# Reading side-chain changes at a nanobody interface

The nanobody in this study covered a mixed surface on its target, a YCII-related domain-containing protein. The site took in a helical face with exposed leucine and methionine, a loop bearing methionine and proline, and neighboring strands where glycines left the backbone accessible. All structures and binding outcomes described here were computed rather than measured.

Target sequence: MNAMRIVQATADSEAGRMPSQQELSEMGAFNEQLVAAGIMLAGEGLHATQRGRRIHFGGTAPTVEAGPFGPASEQIAGCWLWDVRSLDEAVEWASRAPLR

Starting nanobody: QVQLVESGGGLVQPGGRLRLSCAASGFTFSRYIMQWYRQSPGTERELVAAINSDGTETDYGDSVKGRFTISRDNAKTTVYLEMNSLKPEDTATYYCSAYKIVNFYWGRGTQVTVSS

This is the structural model for those sequences.
């Protein structure tokens, strides 16, 4: 089955701050584990919400709101698409992610 | 199809110089953090250098700081590693990597050997 793992934004990702060496190494190792297990189908990271747009439907015409959007914990920074046997397997892998 | 192809490795004497290149294709290069890693047999892969998407921020491993310089050319979709004052302990396979949030892409590596 396909499972989508959504990665929430942080203050750092919204500011465009480069991750620490440790964060980069830990995420790299986790990503290699996903690939080696045959789970990784796709992944994509987004720009910070400052570059984002929201389209509001409800009136006579759509309206567009420009970012940034807050709070960061309510925003999407990226996502994975995984091929897993079950939702429980997806939860097990997601719990190993080196996210803070 | 994503590809990262490293080149410029080789045998060099201690104190020597090398310039590694990594040609990238199959993804939007200008959106990615680019990185160099290295690995010697029997060791963990080690982050050497990283550069953010527009080239305004760089970071280096402590053992290479002041000797190595990472740079990128987004128009040529290429990342570089200038390696100066090479030491025997810099001997490793060097890997190019691209990172954005959850995505990692890896090259096949190029060998750097520092020996007299």
């Amino acid at each position: 089955m396909n499972a989508m793992r959504i990665v929430q934004a942080t203050a750092d990702s919204e500011a465009g701050r480069m991750p620490s060496q440790q964060e980069l190494s830990e995420m790299g190792a986790f990503n290699e584990q996903l690939v080696a297990a045959g789970i990784m189908l796709a992944g994509e990271g987004l720009h910070a919400t400052q570059r984002g747009r929201r389209i509001h439907f409800g009136g006579t015409a759509p309206t567009v709101e420009a970012g940034p959007f807050g709070p960061a914990s309510e925003q999407i920074a990226g996502c994975w698409l995984w091929d897993v046997r079950s939702l429980d397997e997806a939860v097990e892998w997601a719990s190993r992610a080196p996210l803070r | 199809q994503v590809q990262l192809v490293e080149s410029g490795g080789g045998l060099v004497q201690p104190g020597g110089r090398l310039r590694l290149s990594c040609a990238a294709s199959g993804f939007t290069f200008s959106r990615y953090i680019m990185q160099w890693y290295r690995q010697s047999p029997g060791t963990e892969r080690e982050l050497v250098a990283a550069i953010n998407s527009d080239g305004t921020e760089t970071d280096y491993g402590d053992s290479v700081k002041g000797r190595f310089t990472i740079s990128r050319d987004n128009a040529k979709t290429t990342v570089y590693l200038e390696m100066n004052s090479l030491k025997p302990e810099d001997t490793a396979t060097y890997y190019c990597s691209a990172y954005k949030i959850v995505n990692f892409y890896w090259g096949r590596g190029t060998q750097v050997t520092v020996s007299s």

Residues are numbered sequentially along each chain, without an antibody numbering scheme. In the starting model, the binder's third complementarity-determining region (CDR3) spanned the strands and the helix, while CDR1 and CDR2 met the loop around target Met18. Each variant was built from the incumbent, the best design so far, and compared with it.

## 1. Ile33Thr

Put simply, Ile33Thr left the binder predicted to stick about as tightly as before. In CDR1, Ile33 had rested against target Met18 and Pro19. The smaller, more polar threonine only grazed them, but binder Tyr99 gained contact with that proline, which may have compensated. The starting design remained the incumbent.

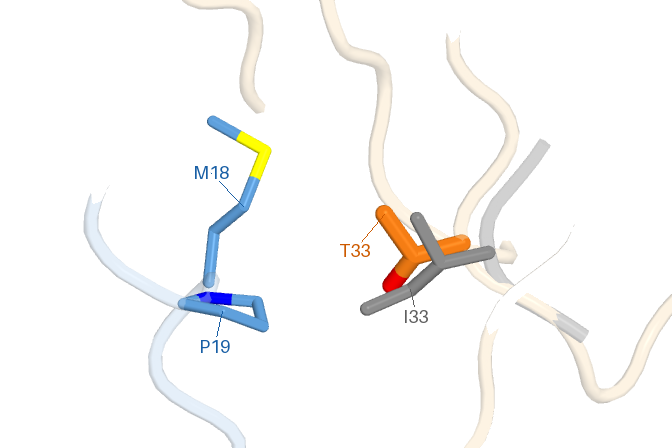
Ile33Thr beside target Met18 and Pro19, with the old side chain in gray, the new one in orange and target residues in blue. These views use one predicted model apiece and draw its polar contacts as dashes; a bond that most other predictions lack is treated as absent in the text.

## 2. Phe104Arg

With Phe104Arg, predicted binding went down sharply. The CDR3 phenylalanine had lain against Met27, Gly28 and Asn31 of the target helix, and the variant could not be placed reliably. A glycine leaves a shallow hollow on a helix that a flat ring can cover, and a flexible, charged arginine was probably a poor substitute. The change was dropped.

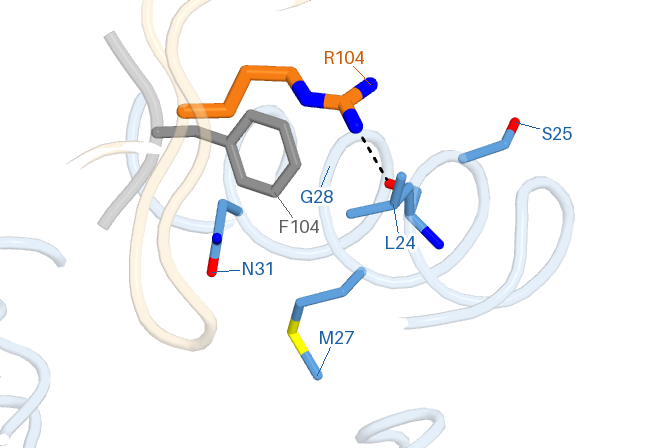
Phe104Arg with target Leu24, Met27, Gly28 and Asn31.

## 3. Val102Leu and Phe104Arg

The modelled effect of Val102Leu with Phe104Arg on binding was severely detrimental. Binder Val102, also in CDR3, had nestled among target Val7, Gly43, Glu44, Cys79 and Trp80, its backbone hydrogen-bonding to target Asn31 and Trp80. No trustworthy complex emerged for the variant. Because Phe104Arg had been so damaging alone, the result said little about leucine. Neither change was kept.

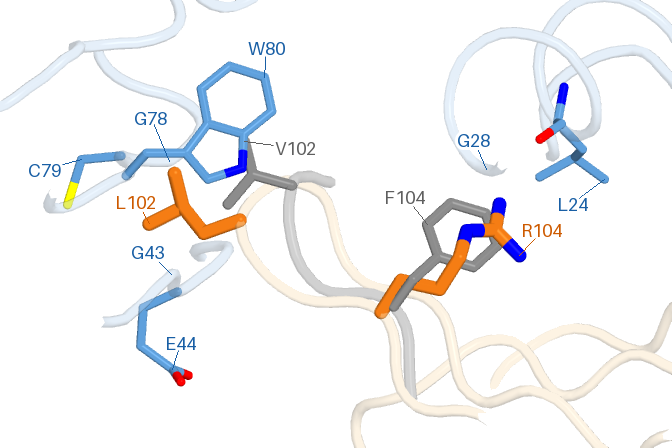
Val102Leu and Phe104Arg laid onto the earlier design's pose, near target Leu24, Gly28, Gly43 and Trp80.

## 4. Glu57Asp, Asp59Ile, Tyr99Ser and Phe104Leu

Once the binder underwent Glu57Asp, Asp59Ile, Tyr99Ser and Phe104Leu, its complex was expected to form less readily. In CDR2, Glu57 had hydrogen-bonded to the backbone of target Met18, and Asp59 had touched target Gln21. In CDR3, Tyr99 had covered target Leu24 and Met27, alongside binder Phe104. Removing both rings from the helix was a plausible cost, but the new arrangement was too uncertain to blame any one change. The incumbent stood.

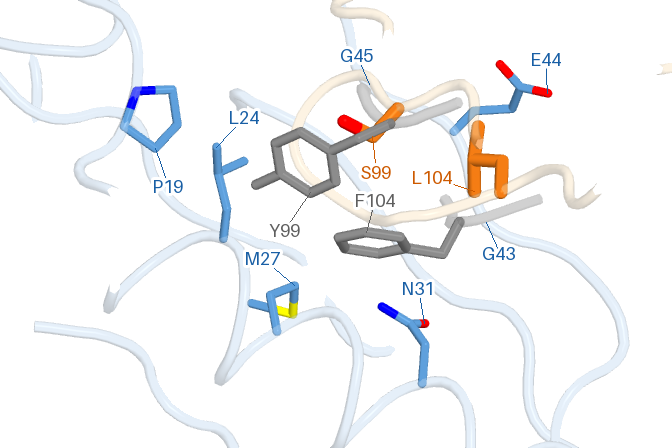
Phe104Leu and Tyr99Ser with target Pro19, Leu24, Met27 and Asn31.

## 5. Asn52Thr and Thr58Lys

In short, Asn52Thr and Thr58Lys left the binder's predicted grip about the same. Both CDR2 positions had only brushed target Met18. Thr52 settled more closely against it, while Lys58 stayed peripheral. Elsewhere, binder Asn103 gained a hydrogen bond to the backbone of target Gly45, and framework Leu47 lost contact with target Leu24. These shifts may have cancelled out, and the pair was not carried forward.

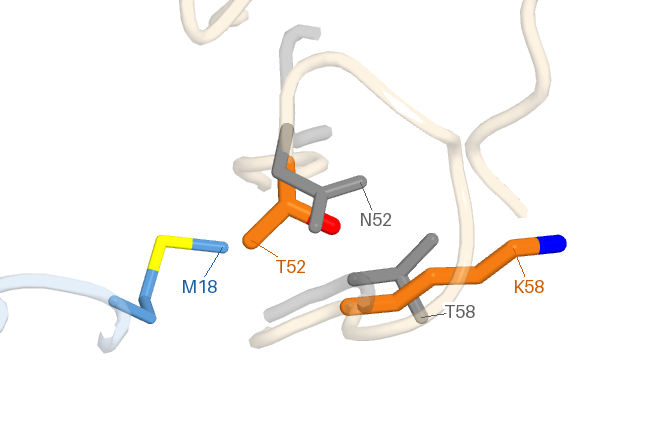
Asn52Thr and Thr58Lys beside target Met18.

## 6. Lys100Phe

With Lys100Phe, predicted binding went up. Both side chains at this CDR3 position lay against target Gly45 and Leu46, and binder Leu47 lost its contact with target Leu24, so the contacts alone did not explain the gain. Perhaps the ring covered the strand without the cost of stripping water from a charged lysine. This variant became the incumbent.

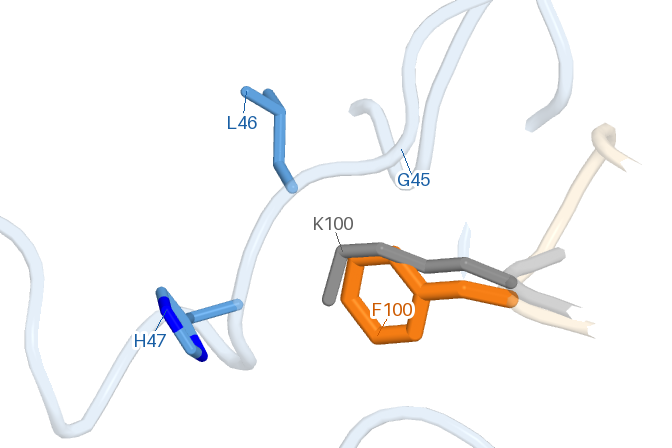
Lys100Phe with target Gly45, Leu46 and His47.

## 7. Ile101Arg and Val102Ile

The computed effect of Ile101Arg and Val102Ile on binding was strongly unfavorable. In CDR3, Ile101 had touched target Gly45 and Ala77. Arginine kept the former contact and added hydrogen bonds to the backbone of target Ser13 and Leu46. Binder Ile102, however, retained only target Val7 and Trp80 as partners and lost the backbone hydrogen bond to Trp80. One extra carbon may have kept it from seating fully, although this pair could not separate the two effects. The variant was discarded.

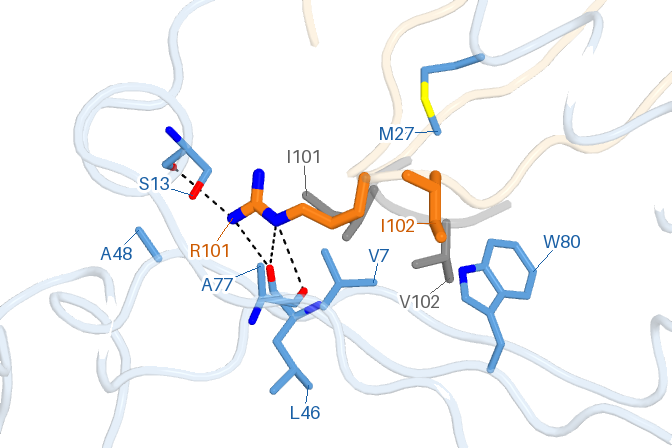
Val102Ile and Ile101Arg with target Val7, Ser13, Leu46 and Trp80.

## 8. Ile33Thr and Ile101Arg

After Ile33Thr and Ile101Arg, the complex was predicted to form more readily. Binder Arg101 again hydrogen-bonded to the backbone of target Ser13 and Leu46, this time keeping both Gly45 and Ala77 in reach. Binder Thr33 touched target Pro19 but gave up Met18. Framework Tyr37 and Leu47 also engaged target Leu24, and binder Tyr99 reached target Pro19.

Since Ile33Thr had been neutral earlier, arginine was the likelier contributor: its long stem can pack while its tip donates hydrogen bonds to backbone carbonyls. That in turn cast suspicion on Val102Ile in variant 7. Both changes joined Phe100 in the new incumbent.

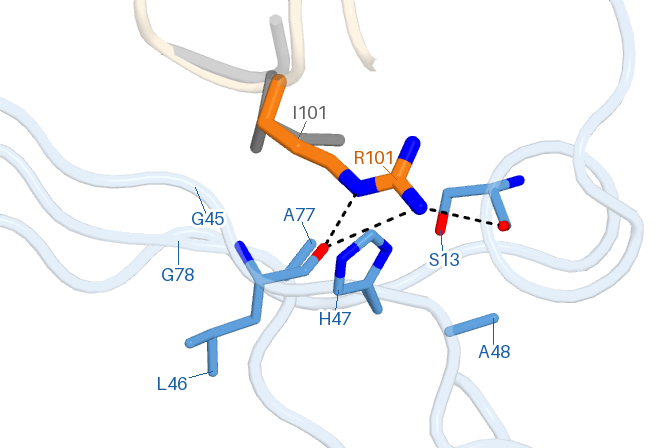
Ile101Arg with target Ser13, Gly45, Leu46 and Ala77.

## 9. Arg101Ser and Phe104Tyr

Put simply, Arg101Ser and Phe104Tyr made the modelled binder stick far less tightly. Serine replaced the arginine's network with a hydrogen bond to the backbone of target Ala77. Tyrosine preserved the ring's helix contacts and added a hydrogen bond to the backbone of target Leu24. Binder Arg31 gained a salt bridge to target Glu44, while binder Tyr99 lost contact with target Glu23. Serine's short reach was a plausible cause, but tyrosine could not be cleared. Neither was retained.

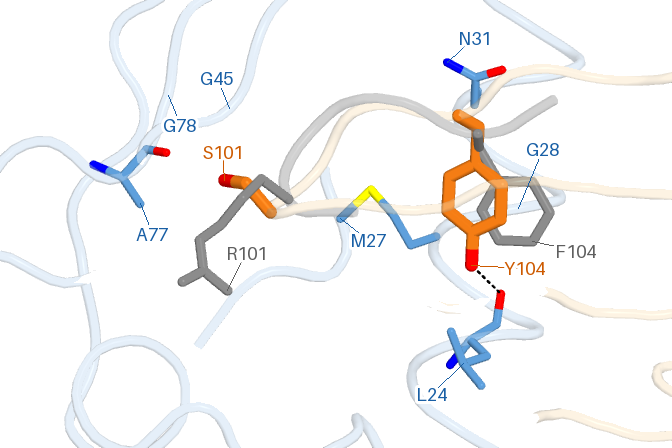
Arg101Ser and Phe104Tyr with target Leu24, Met27, Asn31 and Ala77.

## 10. Phe100Asn and Val102Ile

With Phe100Asn and Val102Ile, computed binding fell steeply. Where Phe100 had covered target Gly45 and Leu46, asparagine only skimmed Glu44 and Gly45. Ile102 kept most of valine's contacts this time, including the hydrogen bond to target Trp80. Its neighbor Arg101 lost its bonds to target Ser13 and Leu46 and paired with target Glu23 instead. The binder's loop seemed to have shifted, but either change could have been responsible. The incumbent was unchanged.

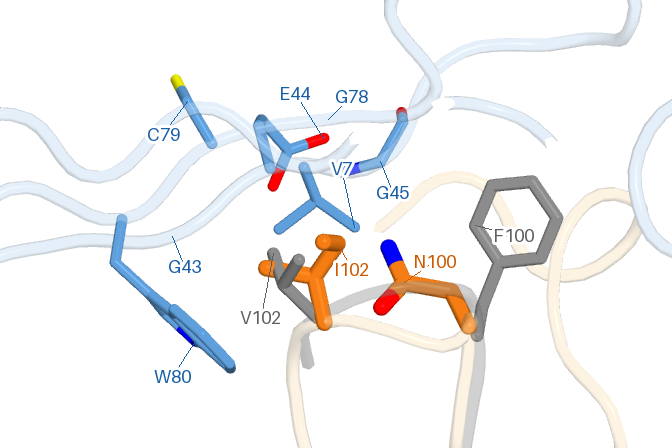
Val102Ile and Phe100Asn with target Val7, Glu44, Gly45 and Trp80.

## 11. Tyr32Glu, Ile51Asn, Phe100Asn and Asn103Arg

The predicted effect of Tyr32Glu, Ile51Asn, Phe100Asn and Asn103Arg on binding was favorable. In CDR3, Asn100 lay against target Glu44 and Gly45 rather than Gly45 and Leu46, and Arg103 touched target Gly43, whose backbone Asn103 had hydrogen-bonded. CDR2 position 51 stayed at the fringe of target Met18. In CDR1, Tyr32 had lacked a steady partner, and its replacement put a negative charge near target Glu44, normally a liability.

The unchanged binder Arg31 offered a possible explanation. It traded a hydrogen bond to target His47 for a salt bridge with Glu44 and a hydrogen bond to the Gly45 backbone. This may have outweighed the bonds lost from binder Tyr37 to target Leu24 and from binder Arg101 to target Ser13. No single change could be credited, and all four passed into the new incumbent.

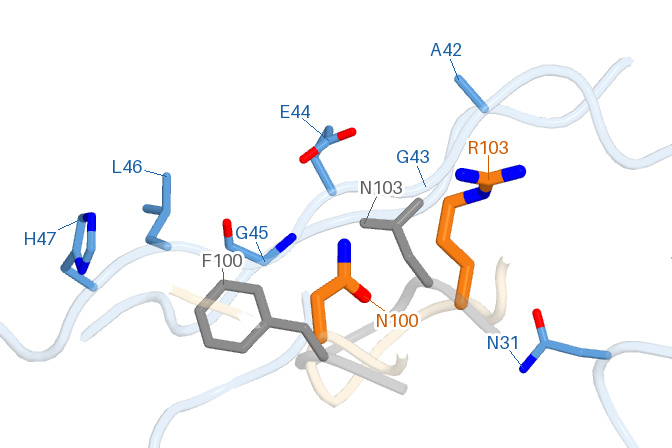
Phe100Asn and Asn103Arg with target Gly43, Glu44, Gly45 and Leu46.

## 12. Asp59Asn

When the binder underwent Asp59Asn, its complex was expected to form less readily. Asp59 had hydrogen-bonded to target Gln21, whereas asparagine merely touched it. The backbone bond from binder Tyr60 to that glutamine also vanished, as did the contact between binder Leu47 and target Leu24. The two side chains are nearly the same size, so the carboxylate's greater strength as a hydrogen-bond acceptor probably mattered. Asp59 stayed.

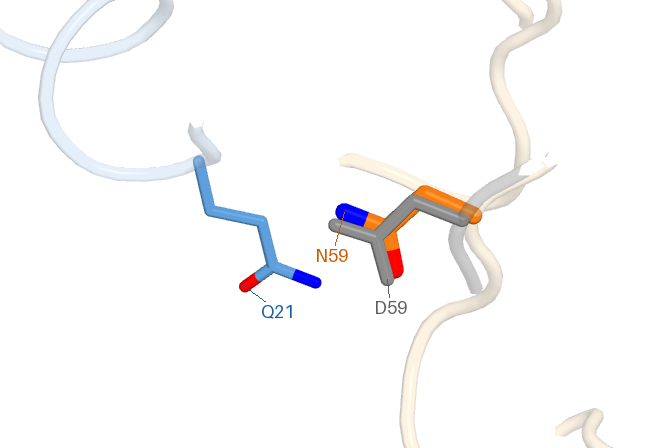
Asp59Asn beside target Gln21.

## 13. Arg31Leu, Asp59Gly, Asn100Ser and Val102Phe

In plain terms, Arg31Leu, Asp59Gly, Asn100Ser and Val102Phe greatly loosened the predicted grip. The changes removed the side chains that had bonded to target Glu44 and Gln21, shortened one lying on target Gly45, and put a bulky ring where valine had met target Trp80. Any of these could have hurt, and without a dependable model of the complex their shares remained unknown. All were rejected.

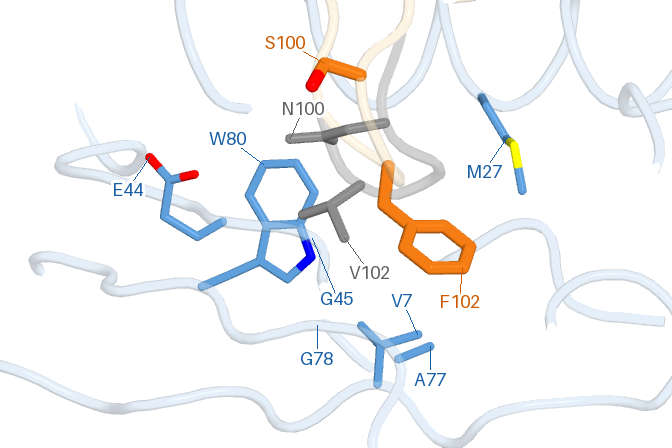
Val102Phe and Asn100Ser with target Val7, Glu44, Gly45 and Trp80.

## 14. Ser30Asp and Arg103Leu

With Ser30Asp and Arg103Leu, predicted binding went down. In CDR1, Ser30 had hardly reached target His47, while aspartate hydrogen-bonded to it and formed a salt bridge with target Arg51. Binder Leu103 kept the contact with target Gly43 and added Met40. However, binder Asn100 lost target Glu44, and binder Phe104 lost target Asn31. Gains at the rim may have failed to repay these more central losses. The incumbent held.

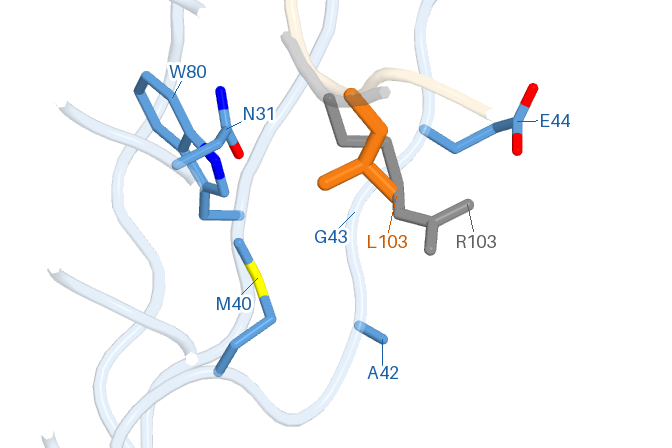
Arg103Leu with target Asn31, Met40, Gly43 and Glu44.

## 15. Ala50Trp and Val102Trp

The modelled effect of Ala50Trp and Val102Trp on binding was highly detrimental. Ala50 in CDR2 had touched target Met18, and binder Val102 had fitted against the target's strands. With the largest amino acid at both positions, no convincing placement was found. Crowding was a reasonable inference, though it could not be assigned to either site. Both changes were dropped.

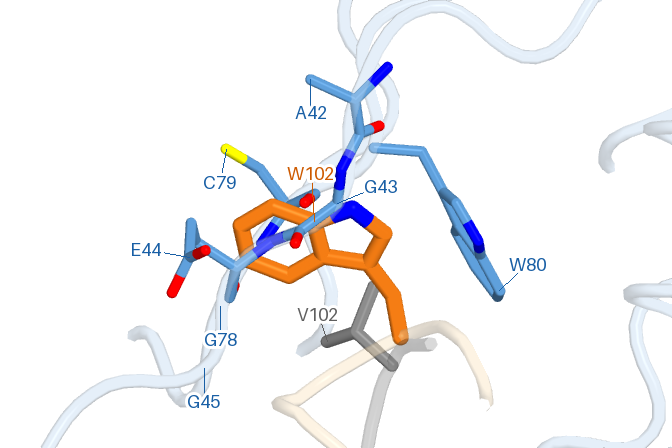
Val102Trp laid onto the earlier design's pose, near target Gly43, Glu44, Gly78 and Trp80.

## 16. Asn51Ile and Arg101Ser

After Asn51Ile and Arg101Ser, the complex was predicted to form less readily. In this incumbent, Arg101 lay against target Ser13 and Pro19, hydrogen-bonded to the Arg17 backbone and formed a salt bridge with Glu23. Serine made only glancing contact with target Glu23 and Met27. Binder position 51 remained marginal with either residue, so losing the arginine was the likelier cause, in keeping with variant 9. Neither change was adopted.

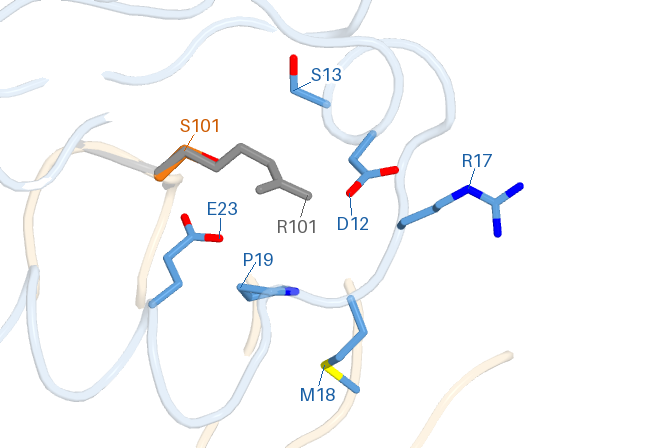
Arg101Ser with target Ser13, Arg17, Pro19 and Glu23.

## 17. Phe104Tyr

Put simply, Phe104Tyr was predicted to make the binder stick less tightly. Tyrosine still covered target Leu24, Met27 and Gly28 and hydrogen-bonded to the Leu24 backbone, but it lost Asn31. Binder Asn100 also gained a bond to the backbone of target Gly45. Tyrosine had kept the Asn31 contact in variant 9, so that loss might not be the whole explanation. Accommodating the hydroxyl perhaps cost more than its hydrogen bond returned. Phe104 was retained.

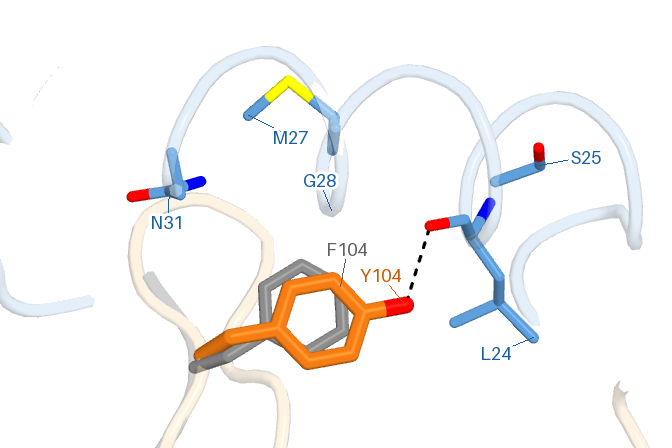
Phe104Tyr with target Leu24, Met27, Gly28 and Asn31.

## The resulting design

Variant 11 was the best design overall, with predicted binding far better than that of the start. It carried Tyr32Glu, Ile33Thr, Ile51Asn, Lys100Asn (by way of phenylalanine), Ile101Arg and Asn103Arg, and its interface was modelled with confidence.

Final nanobody: QVQLVESGGGLVQPGGRLRLSCAASGFTFSRETMQWYRQSPGTERELVAANNSDGTETDYGDSVKGRFTISRDNAKTTVYLEMNSLKPEDTATYYCSAYNRVRFYWGRGTQVTVSS

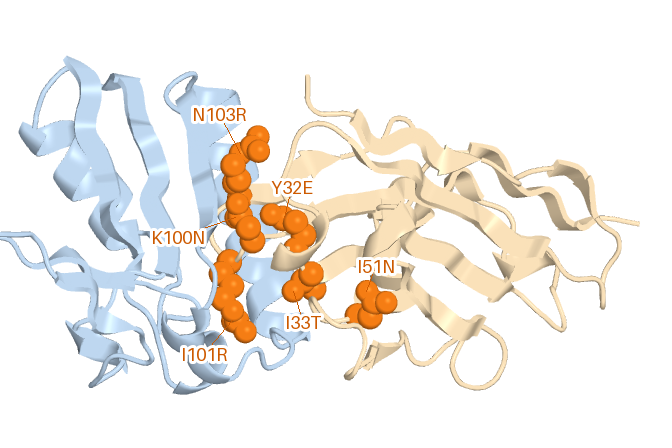
The whole final complex, with the target in pale blue, the binder in pale orange and the side chains that differ from the start as orange spheres.

## What this target wants from a binder

The predictions favored an interface carried by CDR3. A compact valine at binder position 102 suited the strands around target Val7 and Trp80, and phenylalanine at 104 suited the helix over target Gly28. At binder position 101 they favored arginine, long enough to reach backbone carbonyls or target Glu23. Position 100 was more dependent on context: phenylalanine beat lysine, yet asparagine served in the best combination.

Around that core, the best model had binder Asp59 hydrogen-bonded to target Gln21, binder Arg31 paired with target Glu44, and binder Tyr99 on the helix. Of these, only Asp59 was tested alone. The binder's Ile33Thr, Asn52Thr and Thr58Lys were tolerated.

The predictions argued against enlarging binder Val102, since every variant that did so fared far worse, although each also carried other changes. They likewise disfavored arginine or tyrosine at 104, serine at 101 and loss of the carboxylate at 59. New hydrogen bonds and salt bridges appeared in several losing variants, so the predictions favored preserving the fit of these central side chains over adding polar contacts at their expense.